# Questions at the Interface: An Antibody Fv Against L-Dopachrome Isomerase

Target, L-dopachrome isomerase from Negativicutes (possibly one domain of it): MPMIQVKVTTPLTAEQDVKIHDELTKAVVEVFHKPIDYVMVNVEPDSDLWMAGQKLAKGVYVSACLMGDMKNNDCDAFTARVCELFKQTLGIEGVHVYITFQTINQWGWDGKIL

Starting binder, an antibody Fv written as VH then VL: VH: QVQLVQSGAEVKKPGSSVKVSCKASGGDINQFAISWVRQAPGQGLEWMGWIHRYPDKTNYAQKFQGRVIITADESSNTAYMELNSLKSEDTAVYYCAKRSGAVFEGGRLRLNRGLDIWGQGTMVTVSS VL: DIVLTQTPLSLPVSLGDQASISCRSSQSLLDDNGNTFLHWYLQKPGQSPKLLIYKVSNRASGVPDRFSGSGSGTDFTLKISRVEAEDLGVYFCSQSRPFSTITFGAGTKLELK

Computed backbone of the complex, before any changes:
């Protein structure tokens, strides 16, 4: 049950894809203190993102859904790590990164609700 | 460095219940699963069940289903195992153990799932 | 569900011998993601079990390199290249292939002849 969904404008090499998945998983575990066993990450490259009415050559949207309350300080720390990750991996500047955080109370898993 | 410290030995009569505690230190009980494993004198290891405190998920071995209740208290960082309707066959050492999650090696996450930290064990003797 | 069969159940040795312990699983312990969730524990007399090897061949922290694990699918082996007195005790294999359950082998007692 944390679910991290990423839409990124650029294509990804196999190496970049693995790095982004690994680093997002690590950030969820370390920043939000979640057991890794339940962390899911999806990364969709080649996404058609527009900002200020213009197509972004380089941009990222991240949707973070978690069970339980999230502290603003933790969300801020996660934002900083994610922005640094995409800057270093893909050259994407933080002004073109949105991250949304949602508390989701109902999760289905293994044939029933958690 | 996580450590698990269990409550002391108990002597119980048949038909009663026992509740063993397992206090974690050096780590947050919300971040890992706690398993309970017992060992009758001269016998092997028998997994009883586990709890992840967050999302507060439990699972029990079928043999113990209906007799065992595993809980955790976040404020005291302590897991508990309660075994009801005790029989002489329940005489055993009861261990709590922490499930290893992922380790970060060489820039990659690696799953482990082994029980990497064990409590000292709690002897429960059931006799009339 | 998943049954682990250890052989032998008792293994008498002299110090300095090589020791080999087998664990066979009733089902493959390989998951769809390439992990094989077979672990080895050592329980020394009067002590709690201690994780020795995780995922077939990875030594836990502080475990000497004379311990090695191998195998795949359903058949696994723990080897000790030169048995020392501190290695005596009961060795258990264990599986955690299903997300929410764990089972143990019956144990192999490593003891002096």
């Amino acid at each position: 049950m944390p679910m991290i969904q990423v839409k990124v404008t650029t294509p990804l090499t196999a190496e970049q894809d693995v790095k982004i998945h690994d680093e997002l998983t690590k950030a969820v575990v370390e920043v939000f203190h979640k057991p890794i066993d339940y962390v899911m990450v999806n990364v969709e490259p080649d996404s058609d993102l527009w900002m200020a009415g213009q197509k972004l050559a380089k941009g990222v949207y991240v949707s973070a859904c978690l069970m339980g309350d999230m502290k603003n300080n933790d969300c801020d720390a996660f934002t900083a790590r994610v922005c640094e990750l995409f800057k270093q991996t893909l050259g994407i500047e933080g002004v073109h990164v949105y991250i949304t955080f949602q508390t989701i109370n109902q999760w289905g898993w293994d044939g029933k609700i958690l | 460095q996580v450590q698990l410290v269990q409550s002391g030995a108990e002597v119980k009569k048949p038909g009663s219940s026992v509740k063993v505690s397992c206090k974690a230190s050096g780590g947050d009980i919300n971040q890992f699963a706690i398993s309970w494993v017992r060992q009758a004198p001269g016998q092997g290891l028998e997994w009883m069940g586990w709890i992840h405190r967050y999302p507060d998920k439990t699972n029990y071995a079928q043999k113990f289903q209906g007799r065992v209740i595993i809980t955790a208290d976040e404020s005291s960082n302590t897991a508990y195992m309660e075994l009801n309707s005790l029989k002489s066959e329940d005489t055993a050492v009861y261990y709590c153990a922490k499930r290893s999650g992922a380790v970060f090696e060489g820039g990659r996450l690696r799953l482990n799932r082994g029980l990497d930290i064990w409590g000292q064990g709690t002897m429960v003797t059931v006799s009339s | 569900d998943i049954v682990l069969t250890q052989t032998p159940l008792s293994l008498p040795v002299s110090l300095g011998d090589q020791a080999s312990i087998s664990c066979r699983s009733s089902q493959s312990l390989l998951d769809d993601n390439g992990n094989t969730f077979l672990h080895w524990y050592l329980q020394k007399p009067g002590q709690s079990p201690k994780l020795l090897i995780y995922k077939v061949s990875n030594r836990a922290s502080g475990v000497p390199d004379r311990f090695s694990g191998s195998g795949s699918g359903t058949d696994f082996t723990l080897k000790i290249s030169r048995v020392e007195a501190e290695d005596l005790g009961v060795y258990f294999c264990s599986q955690s292939r299903p997300f929410s359950t764990i089972t143990f082998g019956a144990g192999t007692k490593l003891e002096l002849k």

The prefixes H: and L: mark the binder's heavy and light chains; residues without a prefix belong to the target. Numbering runs sequentially along each chain, so it is not a standard antibody scheme. All structures here are models, and every effect on binding is a computed estimate that no experiment has tested.

The site mixes greasy and charged surface. Helices supply V18, D22, E23, T25, V29, I36, D37 and Y38. Loops add M1, H33, K34, P35, M67, W109, K112 and L114, and a strand adds L66. In the starting model, H:Y54 lies against M1, K34 and M67 and hydrogen-bonds to the backbone of M67. H:P55 covers M1, Y38 and L114, while H:K57 rests on W109. H:R108 forms a salt bridge with D22, H:L109 meets T25 and I36, and L:F99 sits among D37, Y38 and W109.

Each mutant below carries one or two substitutions and is compared with the parent, the best design so far. Try to answer each question before reading on.

## H:H52F + H:F104Y

Q: The starting design is the first parent. Its H:H52, in CDR-H2, touches target P35, D37 and Y38; its H:F104, in CDR-H3, lies on target K26. What happens when H52 becomes phenylalanine and F104 becomes tyrosine?

A: The pair is expected to help, and this mutant becomes the parent. H:F52 keeps all three of its neighbors, while H:Y104 stays on K26 and adds a hydrogen bond to it. A hydroxyl beside a lysine is a plausible gain, but the two changes came together and cannot be credited separately.

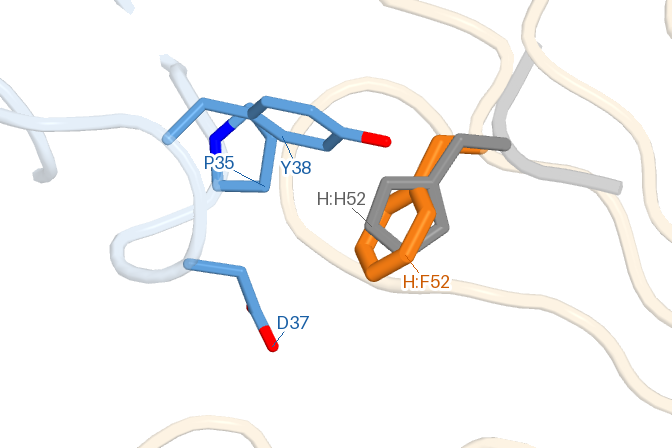
H:H52F beside target residues P35, D37 and Y38, with the old side chain gray, the new one orange and the target blue. Each close-up shows one of several predicted models, with close polar atoms joined by dashes; the discussion ignores those that don't recur across predictions.

## H:Y54Q

Q: In the new parent, H:Y54 in CDR-H2 touches target M1, P2, K34, P35 and M67, and hydrogen-bonds to the backbone of M67. Can glutamine, polar but without a ring, take its place?

A: This substitution is expected to hurt, so the parent stays. H:Q54 hydrogen-bonds to K34, but the broad contact and the bond to M67 are gone. Probably one new polar bond does not repay the loss of an aromatic ring on a largely greasy patch.

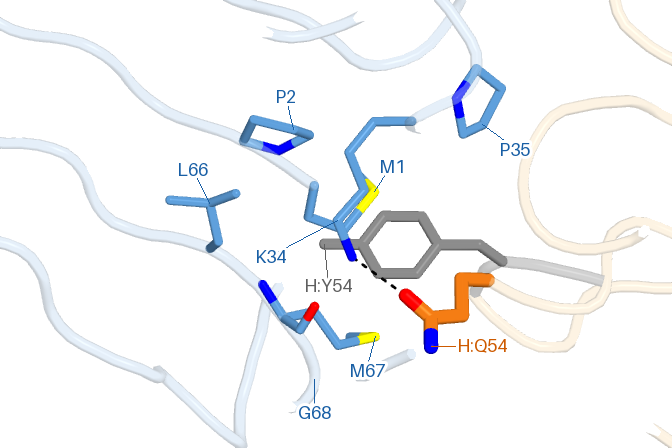
H:Y54Q with target residues M1, P2, K34, P35, L66, M67 and G68.

## H:Q31T + H:Y54E

Q: H:Q31, in CDR-H1, touches target H33 and hydrogen-bonds to the backbone of V29. It is shortened to threonine, while H:Y54, with the contacts just described, becomes glutamate. Does a negative charge near K34 pay off?

A: Binding is again expected to weaken, and the parent is kept. H:E54 does form a salt bridge with K34, yet of the other neighbors it holds only M67. H:T31 still touches H33 but loses its bond to V29. The likely reason is that the charge pairing does not make up for the lost contacts, though the pair hides each substitution's share.

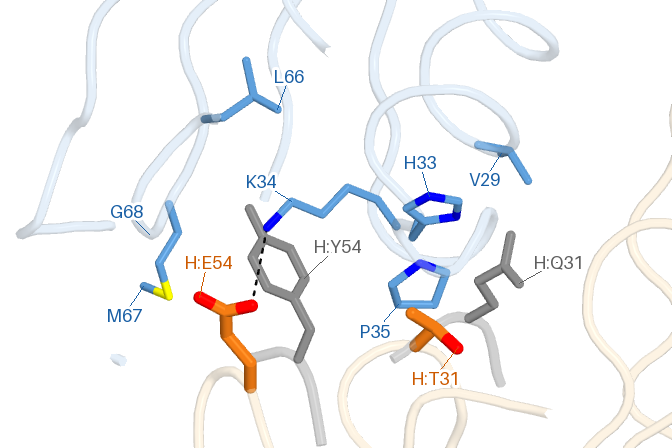
H:Y54E and H:Q31T with target residues V29, H33, K34, P35, L66, M67 and G68.

## H:D28E + H:Y54D

Q: H:D28, in CDR-H1, only grazes target H33. It is lengthened to glutamate, and H:Y54 is cut down to aspartate, a shorter acid than the last one tried. What follows?

A: The mutant is expected to hurt, and the parent stands. H:D54 has just a marginal contact with M67, and H:E28 has no lasting one. Elsewhere, H:Y104 gains a hydrogen bond to E30 and H:R113 a salt bridge with D37, while H:Q31 loses its bond to V29, H:F52 leaves D37 and H:R108 leaves V18. A small charged group is probably a poor substitute for tyrosine's ring, but the effect of H:D28E is not isolated.

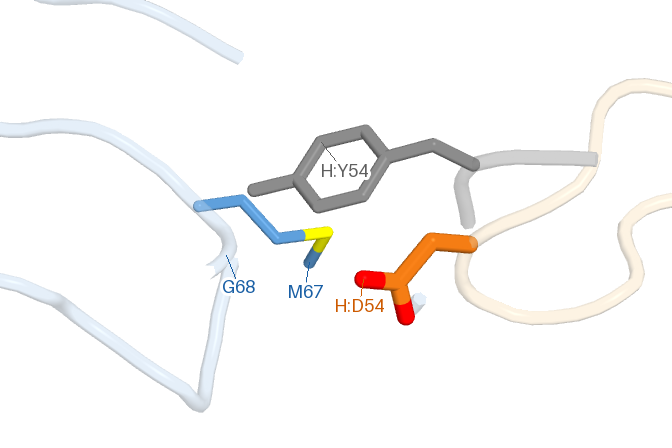
H:Y54D with target residues M67 and G68, the old binder laid onto the new pose.

## H:R99I + H:Y104D

Q: Two CDR-H3 residues change at once. H:R99 forms a salt bridge with target D37, and H:Y104 touches and hydrogen-bonds to target K26. What if they become isoleucine and aspartate?

A: This mutant is expected to hurt badly, and the parent is retained. The model gives no reliable placement for the changed binder, so its new contacts cannot be read. Isoleucine has no charge to pair with D37, which may contribute, but the two substitutions cannot be separated.

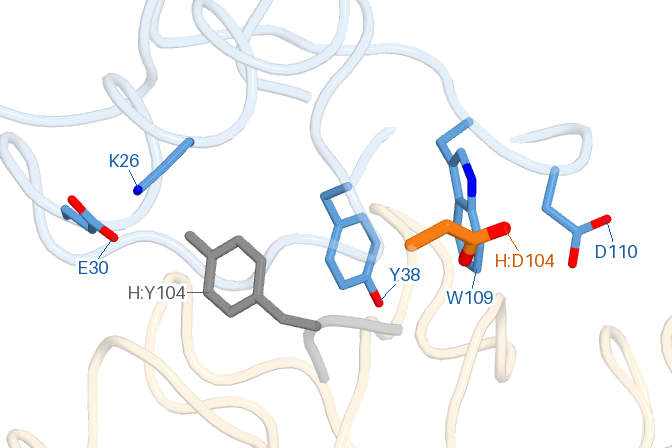
H:Y104D with target residues K26, E30, Y38, W109 and D110, the mutant laid onto the earlier design's pose.

## H:Y54W

Q: Back to H:Y54, with its five target neighbors and its bond to the M67 backbone. Tryptophan is aromatic and larger. Is more ring better?

A: No gain is predicted; the substitution is expected to hurt, and the parent remains. H:W54 touches the same five residues, M1, P2, K34, P35 and M67, but the hydrogen bond to M67 disappears. That lost bond is the likeliest cause, although tryptophan's extra bulk may also matter.

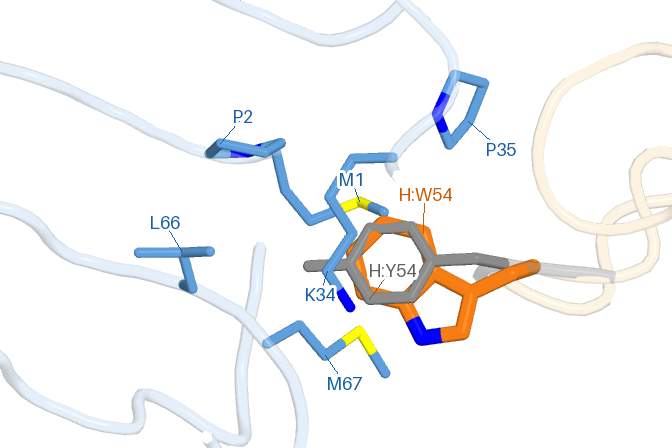
H:Y54W with target residues M1, P2, K34, P35, L66 and M67.

## H:F32I

Q: H:F32, in CDR-H1, makes only slight contact with target P35. Does trading its ring for a branched aliphatic chain matter?

A: It does in the model: the change is expected to hurt, and the parent carries on. H:I32 has no lasting target contact. Around it, H:Q31 loses its bond to V29, H:F52 its contact with D37 and H:R108 its contact with V18, while H:Y104 gains a bond to E30. Perhaps the aromatic ring helps support neighboring binder residues, since its own contact was so small.

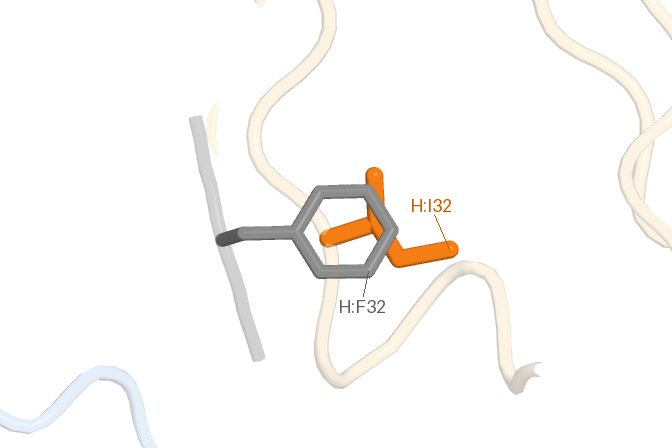
H:F32I, with no target residue close enough to be drawn.

## H:R53A

Q: H:R53 sits in CDR-H2 beside the busy H:Y54, yet has no lasting target contact itself. What does trimming it to alanine do?

A: The trim is expected to help, and the mutant becomes the new parent. H:A53 touches nothing on the target either, so the contacts do not explain the gain.

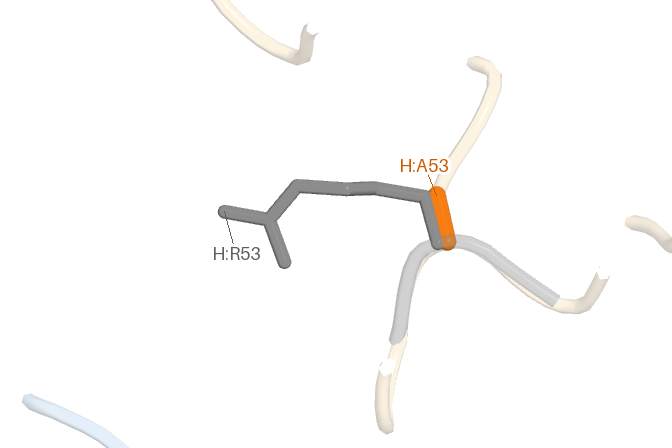
H:R53A, with no target residue close enough to be drawn.

## H:Q31M

Q: H:Q31 touches target H33 and hydrogen-bonds to the backbone of V29. Methionine is similar in length but cannot make that side-chain bond. Is the exchange worthwhile?

A: Yes, by prediction: it is expected to help, and the parent now carries H:M31. The new side chain touches both V29 and H33, and nearby H:D28 gains a hydrogen bond to H33. A greasy side chain plausibly suits V29 better than a polar one.

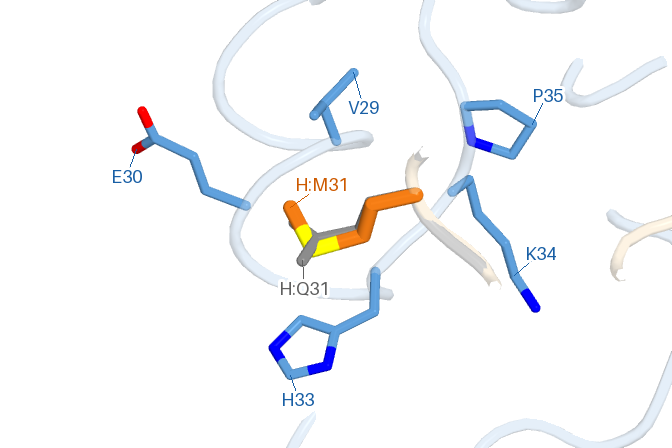
H:Q31M with target residues V29, E30, H33, K34 and P35.

## H:L111P

Q: H:L111, in CDR-H3, lightly touches target I36. How does proline fare there?

A: The mutant is expected to hurt, leaving the parent unchanged. H:P111 loses the contact with I36, and H:D28 loses its bond to H33. Proline is smaller than leucine and stiffens the backbone, either of which could be unwelcome in this loop.

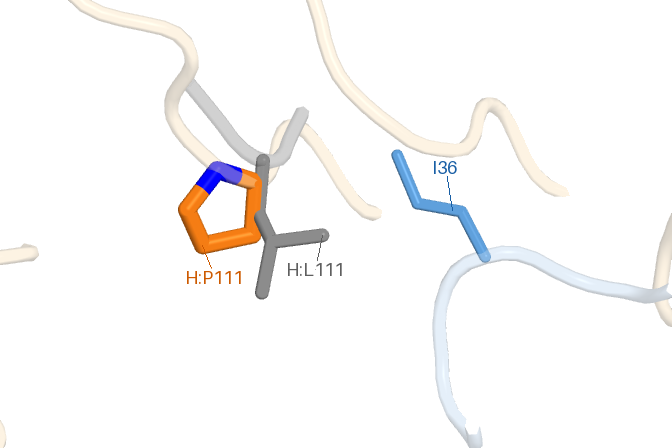
H:L111P with target residue I36.

## H:V103I

Q: H:V103, also in CDR-H3, has no lasting target contact. Does one more carbon, as isoleucine, change anything?

A: Hardly: predicted binding is about the same, and the parent is kept. H:I103 also stays clear of the target, which fits so mild a swap between two greasy residues.

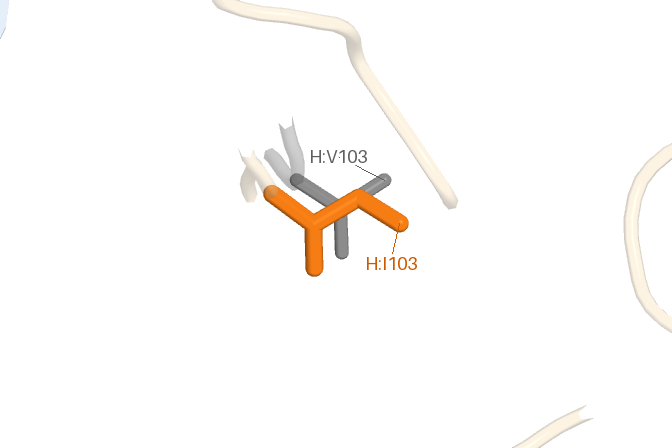
H:V103I, with no target residue close enough to be drawn.

## H:M31D + H:Y104F

Q: H:M31 now touches target V29 and H33, and H:Y104 lies marginally near E23 and K26. Suppose the first becomes aspartate and the second loses its hydroxyl as phenylalanine?

A: Together they are expected to hurt, and the parent holds. H:D31 touches and hydrogen-bonds to H33 but no longer reaches V29, H:F104 has no lasting contact, and H:D28 loses its bond to H33. A charged group is probably a poor match for V29, though the blame cannot be divided between the two changes.

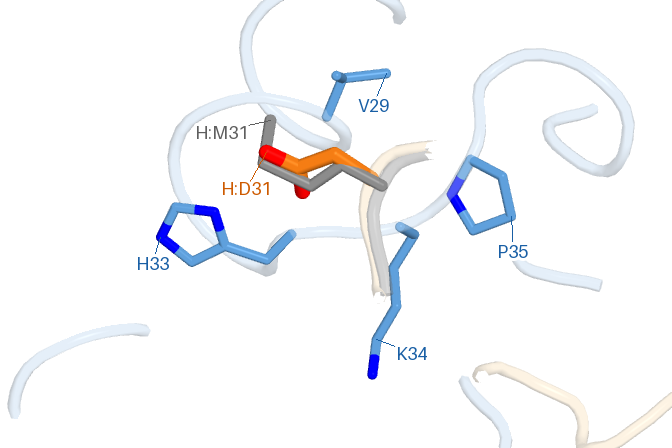
H:M31D with target residues V29, H33, K34 and P35.

## H:G101A + H:R113Y

Q: In CDR-H3, H:G101 just reaches target I36, and H:R113 has no lasting contact. What if they become alanine and tyrosine?

A: The pair is expected to help and becomes the parent. H:A101 no longer touches I36, but H:Y113 hydrogen-bonds to D37. That new bond is a reasonable explanation, yet neither substitution was tried alone.

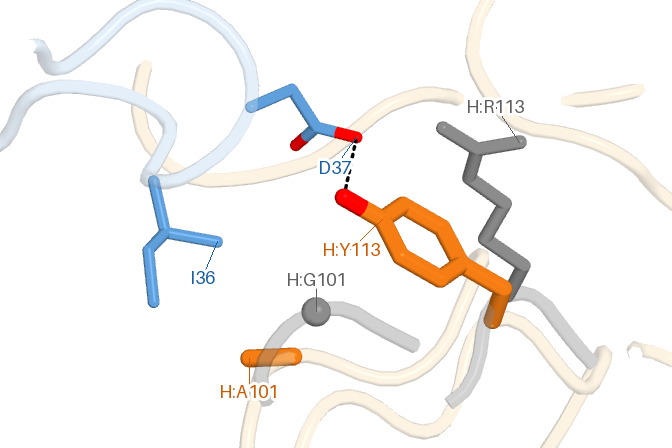
H:R113Y and H:G101A with target residues I36 and D37.

## L:F99Y

Q: The light chain's L:F99, in CDR-L3, lies against target D37, Y38 and W109. Would a hydroxyl on that ring improve matters?

A: It is expected to hurt, so the parent stays as it was. L:Y99 hydrogen-bonds to the backbone of D37 and still touches D37 and W109, but its contact with Y38 is lost. A polar group seems to cost more here than its bond returns.

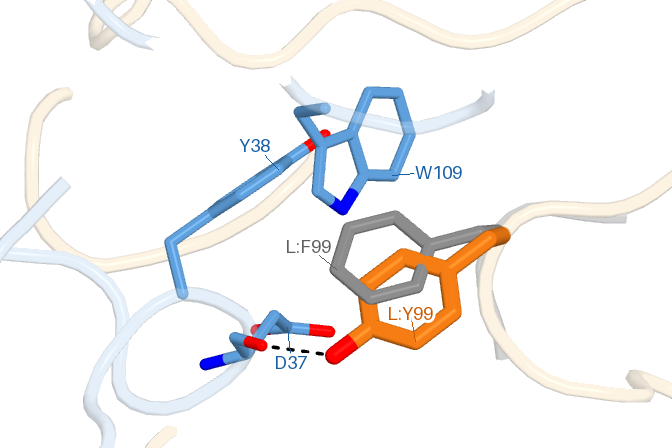
L:F99Y with target residues D37, Y38 and W109.

## The best design

The best design overall is the parent that carries H:Q31M, H:H52F, H:R53A, H:G101A, H:F104Y and H:R113Y. It is predicted to bind far better than the starting design: VH: QVQLVQSGAEVKKPGSSVKVSCKASGGDINMFAISWVRQAPGQGLEWMGWIFAYPDKTNYAQKFQGRVIITADESSNTAYMELNSLKSEDTAVYYCAKRSAAVYEGGRLRLNYGLDIWGQGTMVTVSS VL: DIVLTQTPLSLPVSLGDQASISCRSSQSLLDDNGNTFLHWYLQKPGQSPKLLIYKVSNRASGVPDRFSGSGSGTDFTLKISRVEAEDLGVYFCSQSRPFSTITFGAGTKLELK

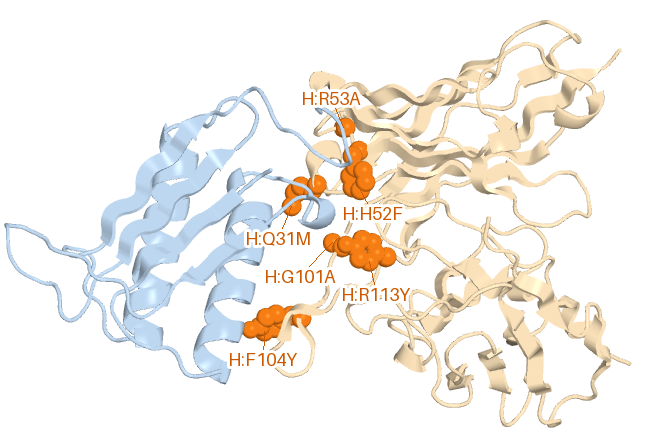
The whole final complex, target pale blue and binder pale orange, with the side chains that differ from the start as orange spheres.

## What this target wants from a binder

The clearest preference is at H:54. The predictions favor tyrosine, which joins broad contact over M1, K34, P35 and M67 to a hydrogen bond with the M67 backbone. Tryptophan kept the contact without the bond, and glutamine gained a different bond without the contact; both are predicted to be worse. The acids fared no better, though each was tried with a second change.

Around V29 and H33, a greasy side chain at H:31 is favored, with methionine ahead of glutamine. Threonine and aspartate appeared only in losing pairs, so the case against them is weaker. At L:99, plain phenylalanine is preferred against Y38 and W109, and an added hydroxyl is best avoided. Leucine at H:111 is favored over proline, and phenylalanine at H:32 over isoleucine.

The acidic residues D22 and D37 offer partners for basic or hydrogen-bonding side chains. In the final model H:R108 pairs with D22, while H:R99 and H:Y113 both engage D37. H:R108 was never varied, and H:R99 changed only as part of a pair, so their importance is inferred. Phenylalanine at H:52 and tyrosine at H:104 arrived together, and their separate worth remains open.

Finally, a residue need not touch the target to matter. Alanine is favored over arginine at H:53 for reasons the contacts do not show, whereas valine and isoleucine at H:103 look interchangeable.